A tyrosine at the end of a helix is the most distinctive residue of the binding site on this target, 2-amino-4-hydroxy-6-hydroxymethyldihydropteridine diphosphokinase from Actinomycetes. The binder was a 63-residue helical miniprotein. All complexes described here were modelled, and every binding outcome is a prediction drawn from those models.

Target sequence: MTNVPNPNVVDADTLTGDLRPLRRTAFALGSNLGDRLEFLQAAVDTLTDSSEIVAVAVSPVYESEPVDAPSDSPKFLNAVLVVDTTLSPRSLMERAQSTESAYGRTRDVPNGPRTLDIDVLAVGDVTADDEDLRVPHPRLAERAFVLIPWADVDPEFRIPGLGRVLDLSSAVDATGVRRLEESLEFPA

Starting binder: MSEYERELKAIKRGHEIFLRNAERELEKNGIDNPEARAKYEAEVAHFDKVFAEQLAELEKRFQ

The two are predicted to dock like this:
Amino acid sequence: MTNVPNPNVVDADTLTGDLRPLRRTAFALGSNLGDRLEFLQAAVDTLTDSSEIVAVAVSPVYESEPVDAPSDSPKFLNAVLVVDTTLSPRSLMERAQSTESAYGRTRDVPNGPRTLDIDVLAVGDVTADDEDLRVPHPRLAERAFVLIPWADVDPEFRIPGLGRVLDLSSAVDATGVRRLEESLEFPA
Amino acid sequence: MSEYERELKAIKRGHEIFLRNAERELEKNGIDNPEARAKYEAEVAHFDKVFAEQLAELEKRFQ
């Protein structure tokens, strides 16, 4: 009887889950409001709290100047999280958004400082360019605060259409991006 | 862990972080300072309201 539970039938996150390819995926994390390091750590822990995600590396923490903001805007802390995952690019975007929402709604100020920003930078060799799903991230080649920490932990990764992280990080203007002594803990 | 459980855990952690930061700010500005206390009480009320809204939205999405 097909409707009777079979003790040998396991849920969808078991061995049958290996039908999906593992894709090397990178997240950019940023915070310029509140306890910035604590929010970055919360993002790392929350994003990796899943059997479908295997944490690979967490970058050093950098401080960066906000680019298109008033001169007295708070500086960002930035880091990159690298994982291997079977999640789809859309599922990864949704997890990033839900994580931002959990940590980001402290004030109702449009265009103001953010407790947590999370961008999906790249998902293996996937390319997607829809209004609500763009990977690789459309502006990553311009962003030292992404490329520099990414190169610290995954320099040989090849971004579809753009080349190696190492080569992009070597070409970008690093003005205003500074490595900090503080660090994030690798997720447990 | 289900996606519901992961999101619930994150919402609770965010609430704890916001409350702790409000306590630190009160201590920094002086617990006897009436303006600092008023700000603290307003922030806690706001964070509790946001927390309740986040929980309600989560429950609605996973019905």
């Amino acid at each position: 009887m097909t409707n009777v539970p079979n003790p040998n039938v396991v849920d969808a996150d078991t061995l049958t889950g290996d039908l999906r390819p593992l894709r090397r995926t990178a997240f950019a994390l940023g915070s310029n409001l509140g306890d910035r390091l604590e929010f970055l750590q919360a993002a790392v822990d929350t994003l990796t709290d899943s059997s479908e995600i295997v944490a690979v590396a967490v970058s050093p923490v950098y401080e960066s100047e906000p680019v298109d903001a008033p001169s007295d805007s708070p500086k960002f802390l930035n880091a990159v999280l690298v994982v291997d995952t079977t999640l789809s690019p859309r599922s990864l975007m949704e997890r990033a958004q839900s994580t931002e929402s959990a940590y980001g709604r402290t004030r109702d100020v449009p265009n103001g400082p953010r407790t947590l920003d999370i961008d999906v930078l790249a998902v293996g060799d996937v390319t997607a360019d829809d209004e609500d799903l763009r990977v690789p991230h459309p502006r990553l080649a311009e962003r030292a605060f992404v490329l520099i920490p990414w190169a610290d932990v995954d320099p040989e990764f090849r971004i579809p259409g753009l080349g190696r992280v190492l080569d992009l990080s070597s070409a970008v203007d690093a003005t205003g991006v500074r490595r900090l002594e503080e660090s994030l803990e690798f997720p447990a | 862990m289900s996606e519901y459980e992961r999101e619930l855990k994150a919402i609770k952690r965010g609430h704890e972080i916001f409350l702790r930061n409000a306590e630190r700010e009160l201590e920094k500005n002086g617990i006897d300072n009436p303006e600092a206390r008023a700000k603290y009480e307003a922030e806690v009320a706001h964070f509790d309201k946001v927390f309740a809204e986040q929980l309600a939205e989560l429950e609605k999405r996973f019905q």

The binder's first helix lay across that tyrosine, target Y103, and neighbouring F39, while forming salt bridges with target D35, E38, D45, D49 and R95. Each round applied swaps to the baseline, the best design so far. Swapped residues always belong to the binder.

## Round 1

K9→E + A10→I altered a first-helix lysine paired with target D49 and an alanine resting on Y103. Predicted binding was greatly reduced, and no reliable complex emerged. Glutamate may have repelled D49, and branched isoleucine may have crowded the tyrosine.

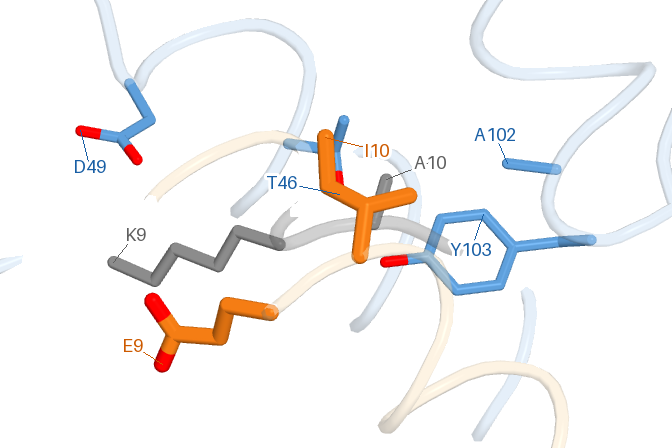
A10→I and K9→E near target D49 and Y103, with old side chains gray, new ones orange and target residues blue. Each close-up shows one of several predicted models, with close polar atoms joined by dashes; some don't hold up in repeat predictions, and the text doesn't count them.

## Round 2

In G14→S + I17→Y + F18→H + H46→N, I17 and F18 had covered target F39 and Y103, with I17 also meeting E38. G14 had grazed target A102 and Y103, and second-helix H46 had brushed R107. The variant came out far behind in the prediction. Without a dependable pose, disruption of the hydrophobic centre was only a possible cause.

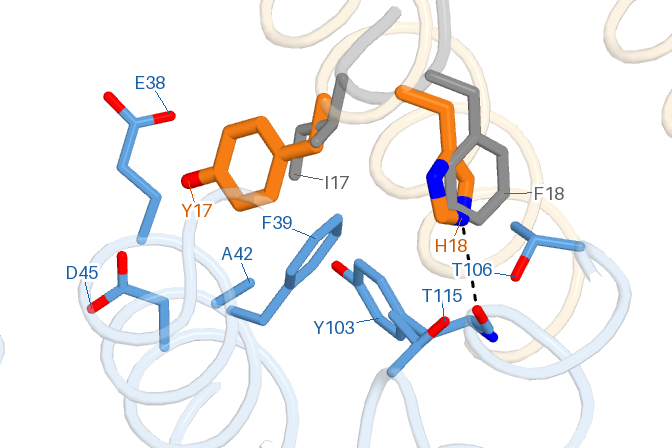
I17→Y and F18→H beside target F39 and Y103.

## Round 3

R6→F + R20→D + N21→Y + E57→K removed an arginine hydrogen-bonded to the backbone of target D49 and another paired with E38. N21 had skimmed target D35, E38 and F39, while E57 had no lasting contact. The design underperformed in silico. F6 lay against target T46 and R95, but the other new residues found no partner. Putting aspartate near the acidic E38 probably contributed.

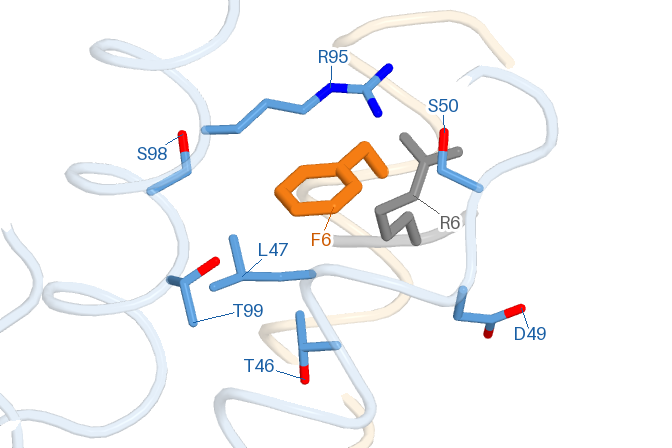
R6→F among target T46, D49 and R95.

## Round 4

R6→A + E7→Y + R13→K + I17→L changed four first-helix contacts: R6 with target D49, E7 with S98, R13 with A42, D45 and Y103, and I17 with the aromatic pair. Predicted binding fell sharply, and the binder could not be placed with confidence. Even the conservative swaps at 13 and 17 may have spoiled the fit, though neither was isolated.

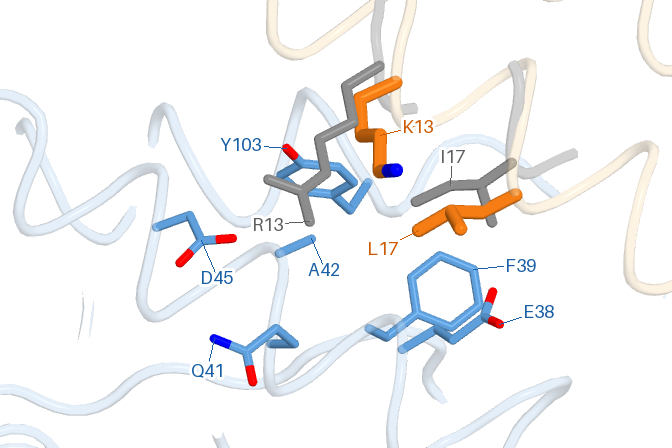
I17→L and R13→K near target F39, D45 and Y103.

## Round 5

N21→Q + R24→K involved an asparagine at the interface edge and an arginine bridging target D35 and E38. This pair came out ahead in the prediction and became the baseline. K24 kept only the D35 salt bridge, and Q21 lightly touched target G34, D35, F39 and R105. Binder F18 and F47 gained packing against target R105, which may explain the benefit.

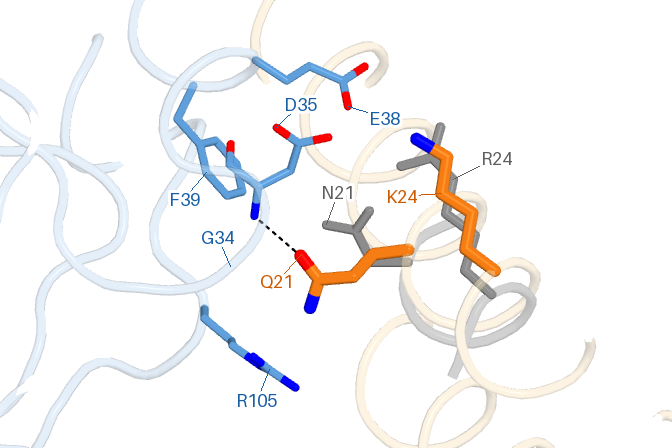
N21→Q and R24→K near target D35, E38 and R105.

## Round 6

Before E3→Q + F18→H + Q21→F + V50→R, E3 paired with target R95, and F18 contacted F39, Y103, G104, R105 and T115. Q21 and second-helix V50 only brushed the target. Predicted binding improved, and all four swaps were carried forward.

Q3 hydrogen-bonded to target S98, F21 lay against G34 and D35, and R50 formed a salt bridge with D108. H18 retained only target F39, while binder I17 lost Y103 and binder F47 lost R105. The new ring packing and charge pair plausibly outweighed these losses, but no swap could be credited alone.

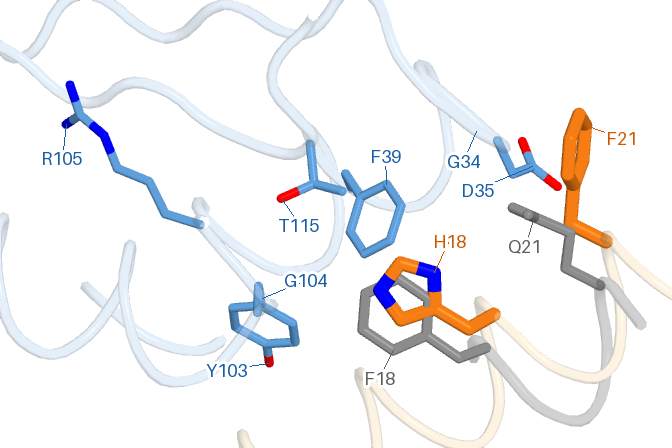
F18→H and Q21→F near target G34, D35 and F39.

## Round 7

R20→K + F21→Q replaced the partner of target E38 and the ring over G34 and D35. The variant underperformed badly in silico. Q21 still met target G34 and hydrogen-bonded to the D35 backbone, and binder H46 gained T106. K20, however, lost the salt bridge, suggesting that positive charge needed arginine's reach here.

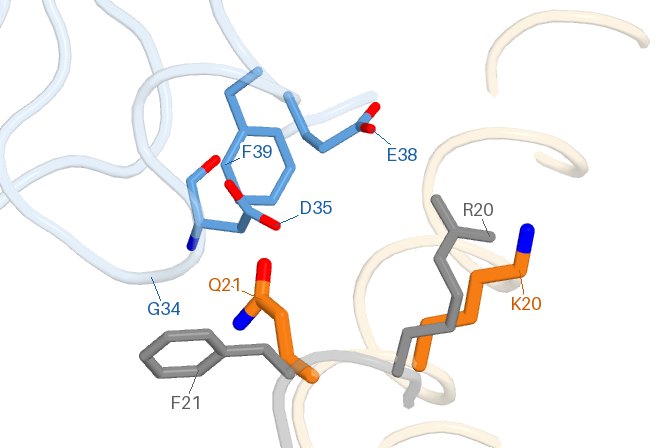
F21→Q and R20→K near target G34, D35 and E38.

## Round 8

K9→Y + I17→F + K24→H + Q54→M affected salt bridges to target D49 and D35, packing on E38 and F39, and second-helix hydrogen bonds to the S101 and A102 backbone. Predicted binding was much reduced, leaving no trustworthy pose. Either the lost polar anchors or the added bulk at 17 could have been responsible.

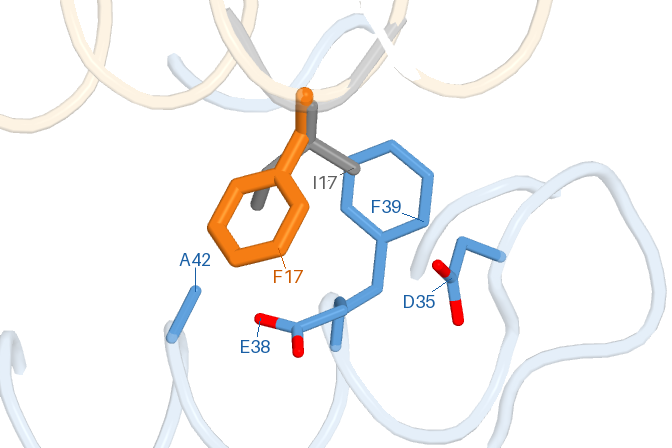
I17→F near target E38 and F39, with the variant laid onto the earlier design's pose.

## Round 9

In R13→L + G14→Y + H18→N + R50→T, the arginines had paired with target D45 and D108, G14 had grazed Y103, and H18 had rested on F39. The design came out well behind in the prediction. Y14 packed broadly on target F39, Y103, G104 and T115, and L13 kept A42 and Y103. Yet both salt bridges vanished and N18 scarcely reached F39, losses that the extra aromatic packing apparently could not offset.

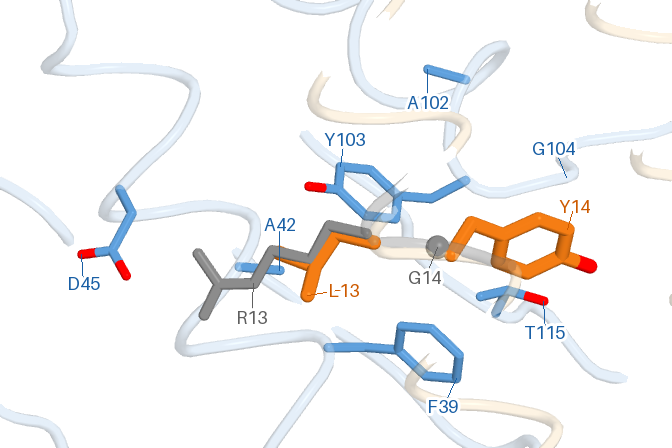
R13→L and G14→Y near target F39, D45 and Y103.

## Round 10

I11→V + R13→N + H46→T + R50→H replaced the same two arginines, an isoleucine on target A102 and a histidine without stable contacts. Predicted binding was reduced. V11 retained target A102, N13 hydrogen-bonded to Y103, and binder T46 and H50 both met target T106. These contacts seemed poor substitutes for the two charge pairs.

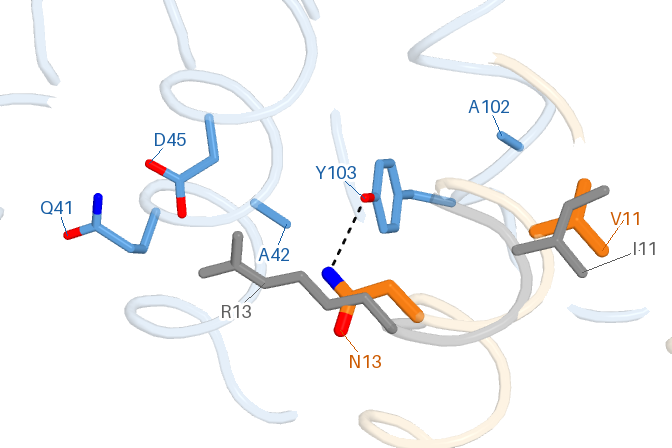
R13→N and I11→V near target D45, A102 and Y103.

## Round 11

R6→Y + E23→K exchanged the arginine that bound the target's D49 backbone, close to the like-charged R95, and a glutamate with no steady partner. The pair underperformed in silico. Y6 packed on target T46, L47 and R95 and hydrogen-bonded to T99. The binder shifted, gaining backbone hydrogen bonds from its M1 but losing the contacts of A10 with target Y103 and R13 with target A42. K23 made no lasting contact, so its role was unclear.

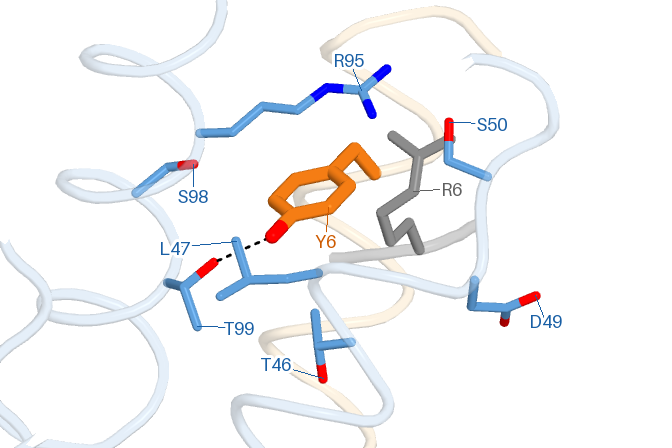
R6→Y among target T46, L47, R95 and T99.

## Round 12

R6→Q + A10→I + F21→M + K24→F spanned the first helix, altering contacts with target D49, Y103, G34 and D35. In the prediction it fell far behind, with no convincing complex. As in round 1, isoleucine at 10 was suspect, though losing the K24 salt bridge may also have mattered.

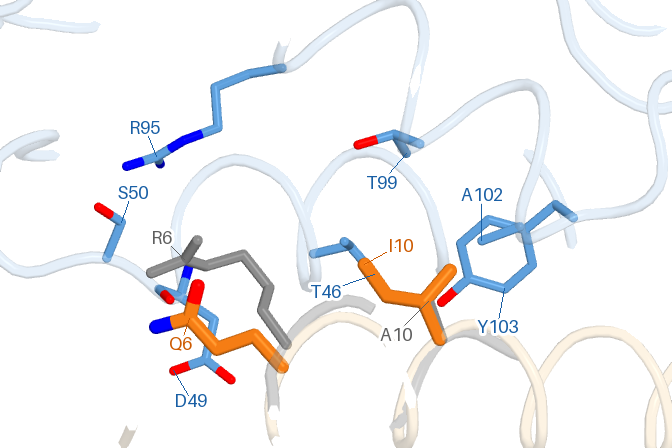
A10→I and R6→Q near target D49 and Y103, with the variant laid onto the earlier design's pose.

## Round 13

F21→Q + E35→K + E43→R + R50→V changed the ring on target G34 and D35, two second-helix glutamates without target partners, and the arginine paired with D108. Predicted binding dropped steeply. In a shifted pose, Q21 preserved the packing and binder H18 hydrogen-bonded to the target's Y103 backbone, but V50 found no partner. The missing salt bridge was a likely cost, perhaps compounded by the two charge reversals.

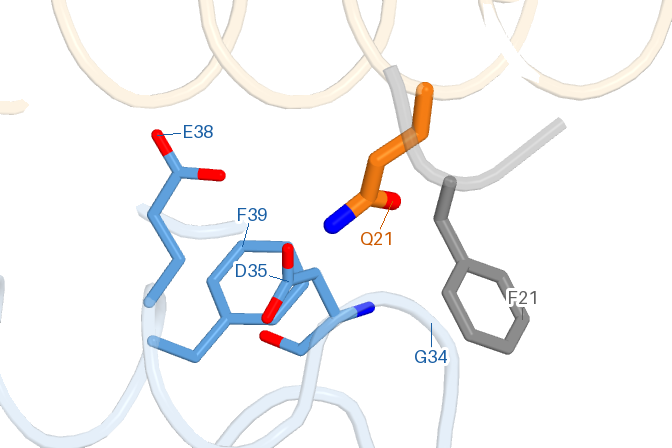
F21→Q beside target G34 and D35.

## Round 14

R6→Y + F21→Q revisited the contacts with target D49 and with G34 and D35. Predicted binding was essentially unchanged, so the baseline stayed. Y6 repeated its round 11 contacts, while Q21 packed on target D35 and F39 and hydrogen-bonded to E38 and the D35 backbone. The binder shifted, pulling A10 and I11 off target Y103 and A102, and gains and losses apparently cancelled. Glutamine at 21 was therefore unlikely to explain rounds 7 and 13 by itself.

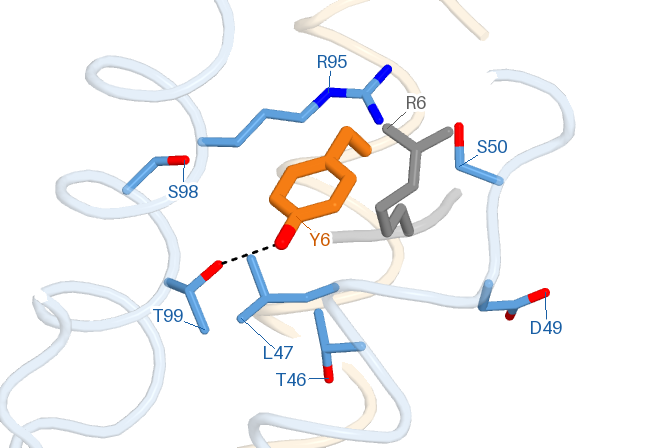
R6→Y near target T46, L47, R95 and T99.

## Round 15

Q3→K + A10→L replaced a hydrogen-bonding partner of target S98 and the alanine on Y103. The variant underperformed by a wide margin in silico. L10 touched target T46, A102 and Y103, but K3 made no stable contact, and binder M1 and I11 lost target D49 and A102. Leucine may have wedged the helices apart, and lysine may have been repelled by target R95.

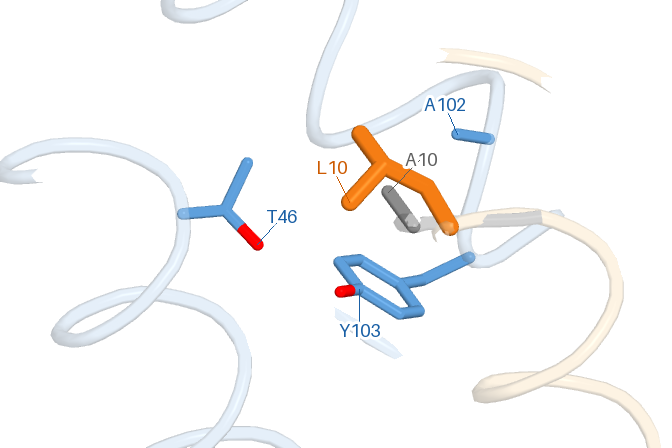
A10→L among target T46, A102 and Y103.

## Round 16

R6→N + F21→A shortened the residues contacting target D49 and the G34–D35 loop. Predicted binding was strongly reduced. N6 only grazed the target, A21 lost contact, and binder K24 no longer paired with target D35. Short side chains probably loosened both ends of the helix.

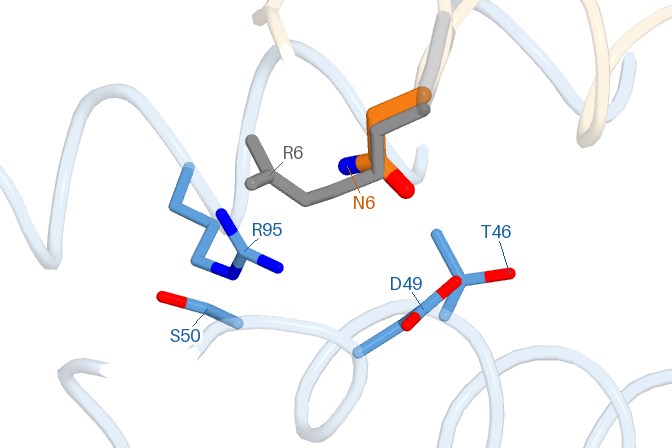
R6→N near target T46, D49 and R95.

## Round 17

R6→Y + Q54→L removed hydrogen-bond donors to the target backbone at D49 and at S101 and A102. The design came out about level in the prediction and was not adopted. Y6 again sat by target T46, L47, R95 and T99, with a shift like that of round 14, and L54 packed on A102. Packing apparently compensated for the lost bonds. These two level results hinted that E23→K contributed to the decline in round 11, although the contacts did not show how.

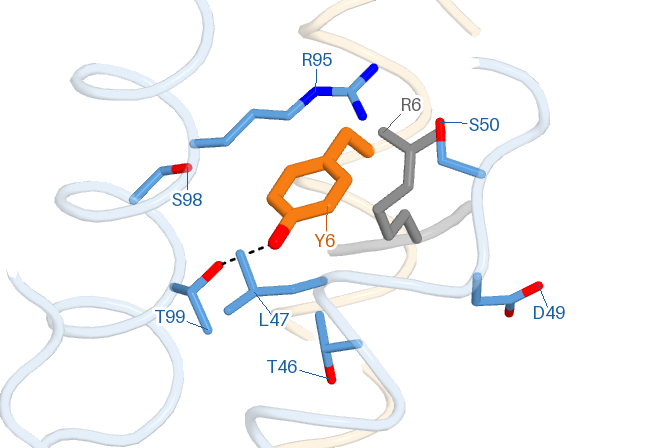
R6→Y beside target T46, L47, R95 and T99.

## What the target asks of a binder

The best design was that of round 6, which outperformed the start in silico and had a confidently modelled interface. It carried E3→Q + F18→H + N21→F + R24→K + V50→R.

Final binder: MSQYERELKAIKRGHEIHLRFAEKELEKNGIDNPEARAKYEAEVAHFDKRFAEQLAELEKRFQ

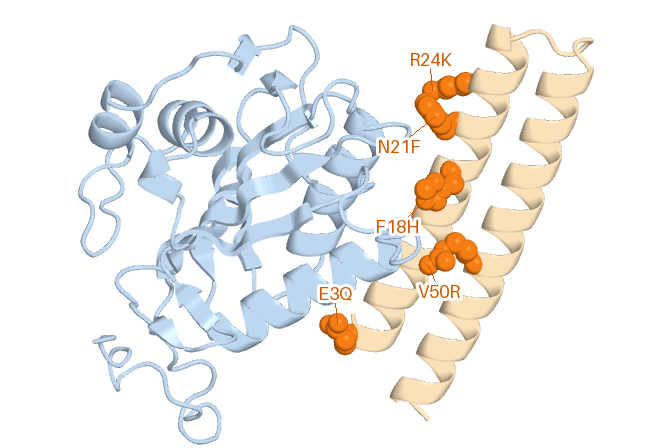
The final complex, with the target pale blue, the binder pale orange and side chains differing from the start as orange spheres.

Because swaps were always grouped, the preferences at single positions remain inferences. The predictions favored a snug centre, with binder A10 on target Y103, I11 on A102, and I17 and a ring at 18 on F39. Around it they favored positive side chains facing the target's acidic residues: binder K9 for D49, R13 for D45, R20 for E38, K24 for D35 and R50 for D108. At the edges, arginine or tyrosine suited binder position 6, and phenylalanine, or in some settings glutamine, suited 21. Glutamines at 3 and 54 supplied hydrogen bonds, though leucine at 54 was tolerated alongside Y6.

The predictions disfavored designs that enlarged binder A10, replaced I17, shortened both 6 and 21, or gave up the arginines at 13, 20 or 50, even when new contacts appeared elsewhere.